The starting design was an antibody Fv modelled against a YopX protein domain-containing protein from Bacteroidota, with loops from both chains resting on the target.

Target: MEIFTPRKLKFKAWNQEEKLLMRLNSIDCNRGELFKKNHILLQFTGMLDKQEEEIYEMDILLKGNVKYLVRWDEVNTGWCYSLASVPENYKPLLAKEAAEFIRLKSYFED

Starting design: VH: QVQLQESGPGLVKPSQTLSLTCSFSGFSLRQDELSVGWIRQPSGKGLEWLAYIRYDDDIYYNPSLKSRLTISKDTSKNQVSLKITSVTAADTAVYFCARFYLSYIDYWGQGTLVTVSS VL: DIQMTQSTSSLSASVGDRVTITCRASQRIDKSLAWYQQKPGKAVKLLIYYVDWLASGVPSRFSGSGSGTDYTLTISSLQQEDFATYFCQQRDKHRFTFGQGTKLEIK

The two are predicted to dock like this:
Amino acid sequence: MEIFTPRKLKFKAWNQEEKLLMRLNSIDCNRGELFKKNHILLQFTGMLDKQEEEIYEMDILLKGNVKYLVRWDEVNTGWCYSLASVPENYKPLLAKEAAEFIRLKSYFED
Amino acid sequence: QVQLQESGPGLVKPSQTLSLTCSFSGFSLRQDELSVGWIRQPSGKGLEWLAYIRYDDDIYYNPSLKSRLTISKDTSKNQVSLKITSVTAADTAVYFCARFYLSYIDYWGQGTLVTVSS
Amino acid sequence: DIQMTQSTSSLSASVGDRVTITCRASQRIDKSLAWYQQKPGKAVKLLIYYVDWLASGVPSRFSGSGSGTDYTLTISSLQQEDFATYFCQQRDKHRFTFGQGTKLEIK
């Protein structure tokens, strides 16, 4: 018998004051909108990289010597990746493809 | 400044449990991508990874030793502990606490010698 | 399980020499490979990560290379402070393995 459950919702956050990528112990909510003061929330994509590291929104992925930025595709409503310099040339990020990348860091950790 | 320091018994009798504590400063396990773990080096031999506890609270052990190892953390004290049960002379080694950044180890403690002897 | 082999256990060289230390994996690995320096009485130091990325504060005379199963650490001009034991390390998922080490002795 198959049971359907909601997807896992997980976040990490960029602390804008400390300039650190952090795991949160708490997150605030106002009328259904999630936030944390002085933080940029970054959503778990539900996908793992080649080393089984979790991939989050705005992560930088490496394949070969090429770096890709993970973003939300507003048009097709899904996770995607592109070169940061050419964001209009993006591709859907699927679990099989994600497993071919190495998660390098968050975009904000430069 | 990132620092890690091992604390251990120095001498442990065979069949007893070896307990080690790592106290660290200059970072927090709440910071993403960071893990703290243990590596040992028997005299005149190479390095052997034992265990780590990850930033997401997942724990992984070296499979060859898993049945004897327990790693735990106390985030409020910035401490990570390792226990090794049923020790023998083969467990005599220098034990290092280290910080893992994803796939590599960017900071190591000085190491603490543990001798297993009657 | 992936094993890392450093076939040379000891190597002698003079100050100013170019030194190459090798590490071989038992099967192809991805780019999750690092090199470490160990000196008696000192904390182990990360030199190279991700095959060829230089760690912060490490002199530019150190470099890494390799792919597939064969990896190298190169010291372009050996200095007195470089005598030490050097280890390679790789990660496969949540397992970390080290080479046996190569002791570099300076004449």

All structures and outcomes here were computed, and none comes from an affinity measurement. Numbering runs sequentially along each chain rather than following an antibody scheme.

The first heavy-chain loop made backbone hydrogen bonds with target L21 and R23 and placed acidic side chains by target K12 and R103. The light chain covered target Q51, E52, I102 and L104, and arginines from both chains met at target E53.

Trial 1 was heavy-chain D32->S/Y101->G. The aspartate had formed salt bridges with target K12 and R103, while the tyrosine only grazed target L104, K105 and E109. Relative to the start, the pair seemed to favor complex formation in the model, and it was carried forward. Serine kept the backbone bond and packing with target L21, and glycine made no lasting contact. Losing salt bridges hardly explains a gain, though removing an acid beside heavy-chain E33 may have eased charge crowding.

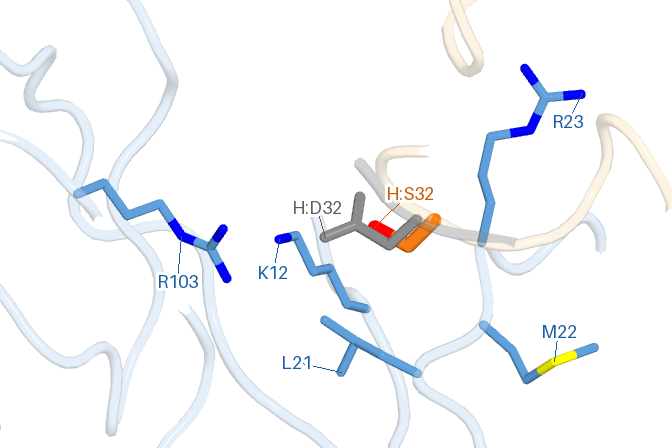
Heavy-chain D32->S, with the old side chain in gray, the new one in orange, and target K12, L21, M22, R23 and R103 in blue. The close-ups each come from a single predicted structure, whose polar contacts are dashed; some don't hold up in repeat predictions, and the text doesn't count them.

Trial 2 combined heavy-chain R54->L/light-chain Y50->G. The arginine had paired with target E53, and the tyrosine had rested on target L104. The prediction marked this as probably a much worse binder, and it was dropped. No reliable pose emerged, so there were no new contacts to read. Giving up a charge pair and an aromatic surface together was plausibly too costly.

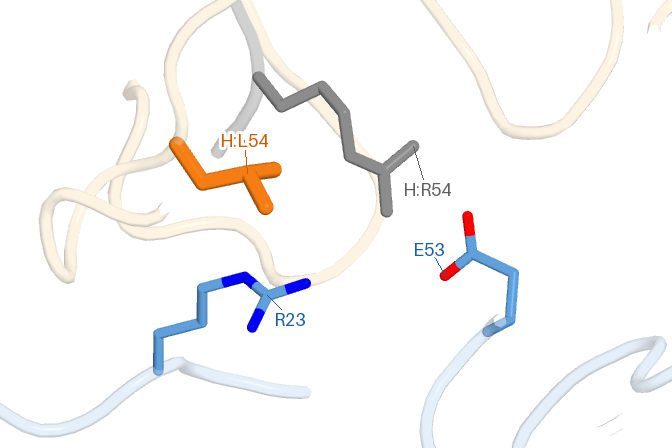
Heavy-chain R54->L beside target R23 and E53.

Trial 3 was heavy-chain S32->D/L102->R. The serine had sat against target L21 and the leucine against target E53. What happened to predicted binding was that it went down, so neither swap stayed. Aspartate bridged to target K12 and arginine to target E53, but the arginine also lay close to target K12 and R103. That repulsion may have contributed, although the swaps were not separated here.

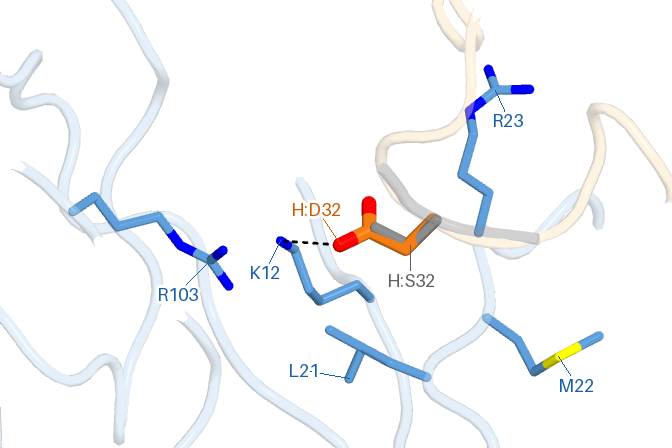
Heavy-chain S32->D with target K12, L21 and R103.

Trial 4 was light-chain R91->K. This arginine had hydrogen-bonded with target Q51, packed against Q51 and E53, and paired with the charge of E53. Compared with the best design so far, lysine was predicted to disfavor complex formation and was set aside. It kept the salt bridge and its backbone bond but lost the packing and the side-chain hydrogen bond, and light-chain S32 also let go of target Q51. Positive charge alone apparently could not replace arginine's broad, flat guanidinium group.

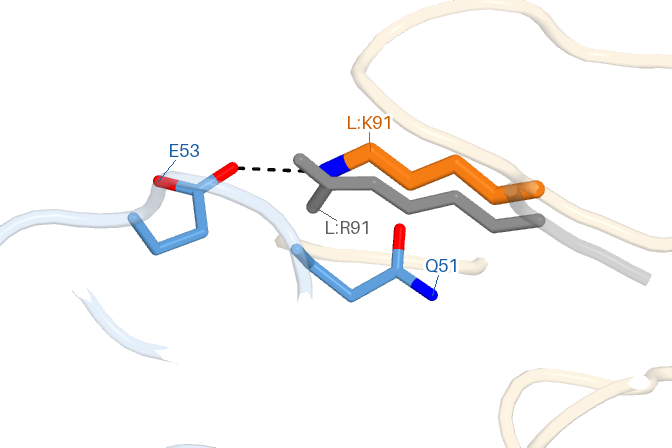
Light-chain R91->K next to target Q51 and E53.

Trial 5 paired heavy-chain R30->F/light-chain S32->V. The arginine had held target R23 only through its backbone, and the serine had hydrogen-bonded to target Q51. The computed verdict was a probably better binder, which became the best design so far. Phenylalanine kept the backbone bond and leaned on target N25, while valine met target I102. Light-chain D30 also gained a salt bridge to target K50. Added nonpolar packing probably helped, but neither swap can claim the credit alone.

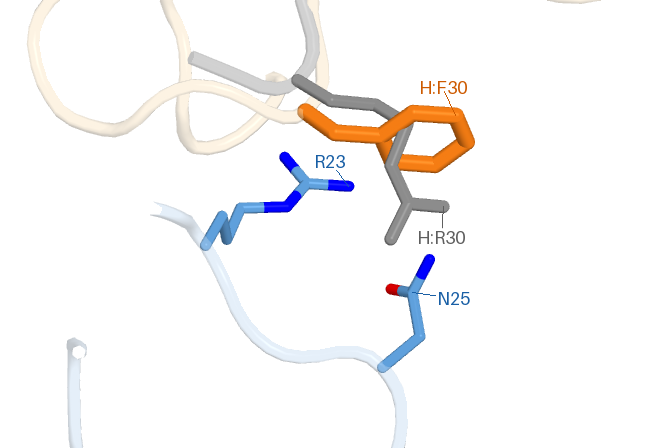
Heavy-chain R30->F near target R23 and N25.

Trial 6 was heavy-chain S32->F/light-chain R91->Q. The serine had nestled against target L21 and M22, and the arginine had engaged target Q51 and E53. Predicted binding fell sharply, and the pair was discarded. Phenylalanine reached more of the target, including K12, R23 and Y56. Glutamine still bonded to target Q51, but the salt bridge to E53 vanished, as did the one from light-chain K93 to target E52. Those losses may have outweighed the new packing, or the ring may have been too bulky.

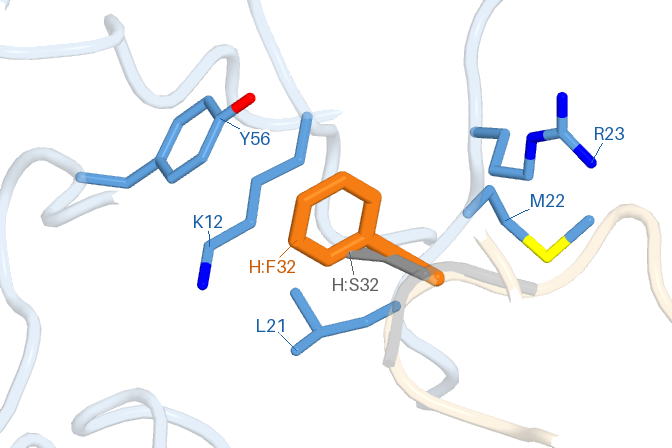
Heavy-chain S32->F among target K12, L21, M22, R23 and Y56.

Trial 7 joined heavy-chain F30->Y/S32->D with light-chain Y50->F. The old residues had touched target R23 and N25, L21 and M22, and L104, respectively. Against the best design so far, the set seemed to disfavor the modelled complex and was not kept. The new tyrosine made the same contacts as its predecessor, and aspartate bridged to target K12, R23 and R103. However, heavy-chain E33 lost its bridge to target K12, and light-chain F50 had no hydroxyl to bond with the target L104 backbone. Competing acids or that missing bond could account for the decline.

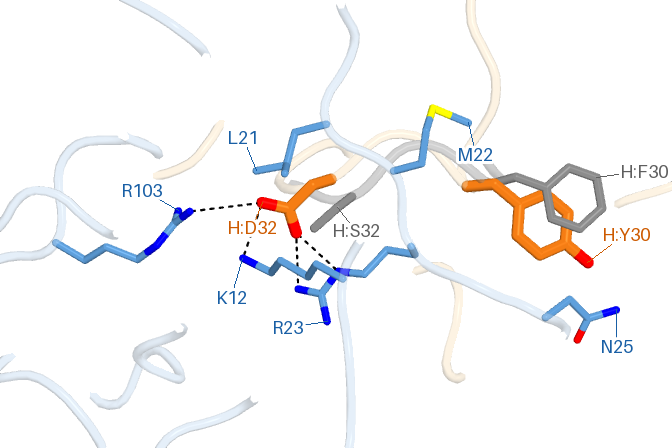
Heavy-chain F30->Y/S32->D with target K12, L21, R23, N25 and R103.

Trial 8 was heavy-chain G101->Y, replacing a glycine that had no regular contact with the target. The prediction read as probably a neutral change, and glycine stayed. Tyrosine lay against target E109 and hydrogen-bonded to it, but these contacts brought no clear benefit in this background.

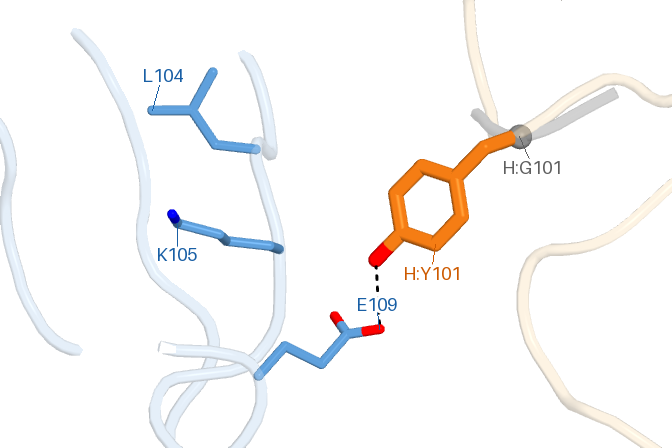
Heavy-chain G101->Y beside target L104, K105 and E109.

Trial 9 tested heavy-chain S32->D alone. The serine had a backbone bond to target L21 and packed against L21 and M22. Predicted binding went down, so serine remained. Aspartate only brushed target L21, M22 and R23, without the backbone bond or any salt bridge. With heavy-chain E33 next door, adjacent negative charges may have kept the loop from settling.

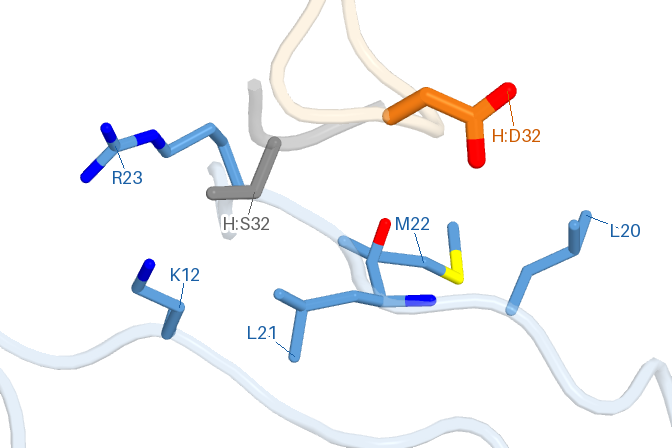
Heavy-chain S32->D alongside target K12, L20, L21, M22 and R23.

Trial 10 was heavy-chain L102->F, where leucine had fitted against target E53 and R103. Relative to the best design so far, the swap was predicted to strongly disfavor complex formation, and it was rejected. Phenylalanine touched the same residues, but heavy-chain S32 lost its backbone bond to target L21. The larger, stiffer ring probably shifted how the neighboring loop sat.

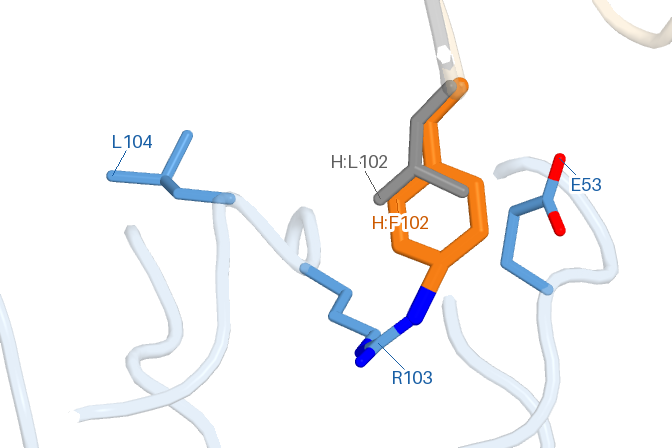
Heavy-chain L102->F with target E53, R103 and L104.

Trial 11 combined heavy-chain Q31->S/light-chain Y50->E. The glutamine had rested on target L20, while the tyrosine had covered target L104 and bonded to its backbone. This was computed to be probably a worse binder and went no further. Serine scarcely reached target L21, glutamate paired with target K67, and heavy-chain F30 lost its backbone bond to target R23. The new salt bridge apparently did not repay the lost packing and hydrogen bonds.

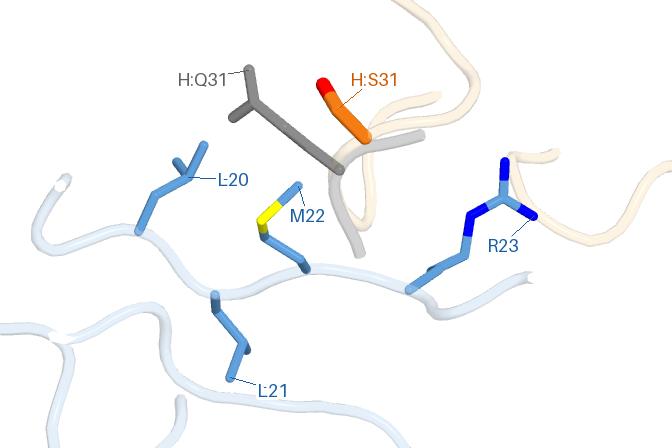
Heavy-chain Q31->S by target L20, L21, M22 and R23.

Trial 12 was heavy-chain S32->D/E33->G/S103->N. Heavy-chain S32 had lain against target L21 and M22. The glutamate had bridged to target K12 and R103 while sitting near the acidic E109, and heavy-chain S103 had no consistent partner. Predicted binding went up, and all three swaps were carried forward. Aspartate took over the salt bridges and kept the backbone bond to target L21, though it too lay near E109. Glycine made no lasting contact, and asparagine only skimmed target Q51, I102 and R103. Since aspartate alone had fared worse, the likely reading is that this basic patch preferred a lone acid, although the asparagine may also have contributed.

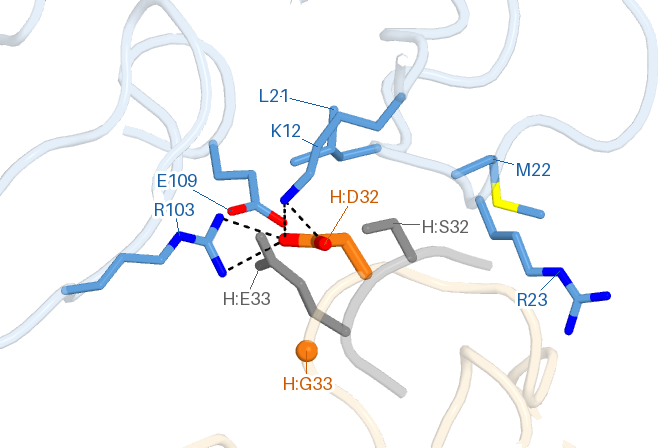
Heavy-chain S32->D/E33->G with target K12, L21, R103 and E109.

Trial 13 was heavy-chain Q31->L/light-chain K93->N. The glutamine had packed against target L20 and M22. The lysine had hydrogen-bonded with target K50 and Q51 and formed a salt bridge with E52. The model flagged this as probably a far weaker binder, and it was dropped. The complex could not be placed with confidence. Losing lysine's reach and charge beside an acidic loop is a plausible cause, but the leucine cannot be ruled out.

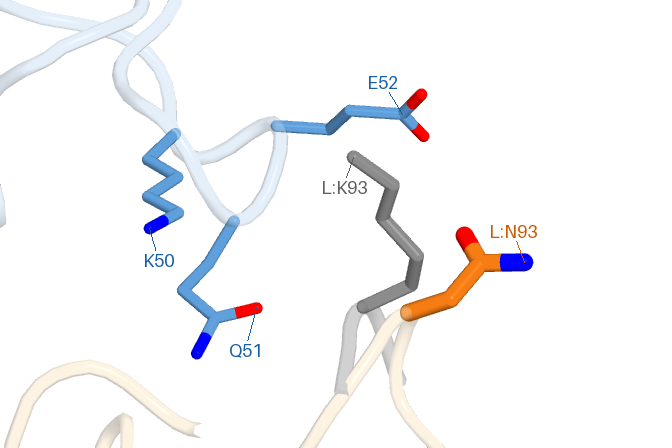
Light-chain K93->N, with the variant laid onto the earlier design's pose, near target K50, Q51 and E52.

Trial 14 returned to heavy-chain G101->Y, where glycine still lacked a steady partner. What happened to predicted binding was that it rose, and tyrosine was kept. It hydrogen-bonded to target E109, as it had in the neutral trial 8, so that bond alone does not explain the difference. The swaps from trial 12, perhaps the removal of heavy-chain E33 near target E109, may have made the surroundings more accommodating.

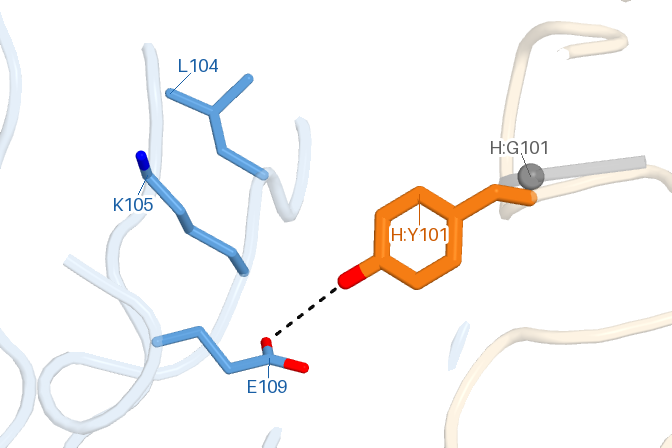
Heavy-chain G101->Y with target L104, K105 and E109.

Trial 15 was heavy-chain D32->G/D57->I. The first aspartate had bridged to target K12 and R103, and the second to target R23. Relative to the best design so far, the pair seemed to heavily disfavor the modelled complex and was discarded. Glycine retained only the backbone bond to target L21, and isoleucine found no stable partner. Heavy-chain D56 picked up a salt bridge to target R23, but that probably fell short of replacing the lost charge pairs.

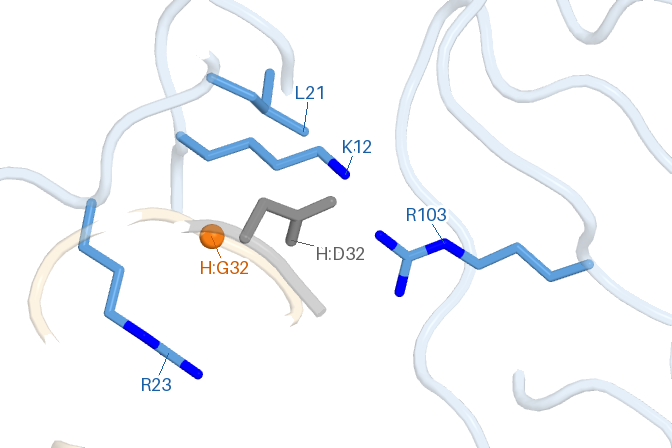
Heavy-chain D32->G beside target K12, L21, R23 and R103.

The best design overall came from trial 14. It had a confidently modelled interface and was predicted to bind far better than the start, from which it differed by heavy-chain R30->F/E33->G/S103->N and light-chain S32->V.

Final design: VH: QVQLQESGPGLVKPSQTLSLTCSFSGFSLFQDGLSVGWIRQPSGKGLEWLAYIRYDDDIYYNPSLKSRLTISKDTSKNQVSLKITSVTAADTAVYFCARFYLNYIDYWGQGTLVTVSS VL: DIQMTQSTSSLSASVGDRVTITCRASQRIDKVLAWYQQKPGKAVKLLIYYVDWLASGVPSRFSGSGSGTDYTLTISSLQQEDFATYFCQQRDKHRFTFGQGTKLEIK

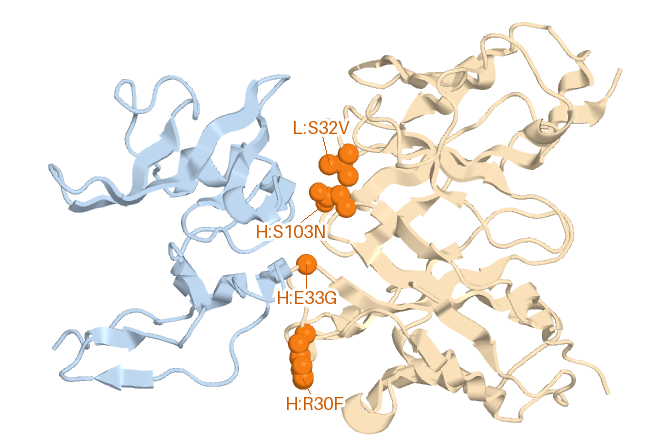
The whole final complex, with the target in pale blue, the binder in pale orange, and side chains that differ from the start as orange spheres.

Taken together, the predictions favored a binder that matched the target's charged patches while keeping backbone bonds from heavy-chain 30 and 32 to target R23 and L21. Target K12 and R103 were best served by aspartate at heavy-chain 32 with glycine beside it, and target R23 was paired with heavy-chain D57. The acidic loop around target E52 and E53 preferred arginine specifically at light-chain 91. Heavy-chain R54 and light-chain K93 supported it, though they, like heavy-chain D57, were only changed alongside other residues.

Around those charges, the favored designs had leucine at heavy-chain 102, phenylalanine at heavy-chain 30, glutamine at heavy-chain 31, valine at light-chain 32 against target I102, and tyrosine at light-chain 50 over target L104. Tyrosine at heavy-chain 101 helped only once the trial 12 swaps were in place. The predictions argued against adjacent acids at heavy-chain 32 and 33, a bulky ring or possibly a positive charge at heavy-chain 102, and stripping basic residues from around the target's acidic loop.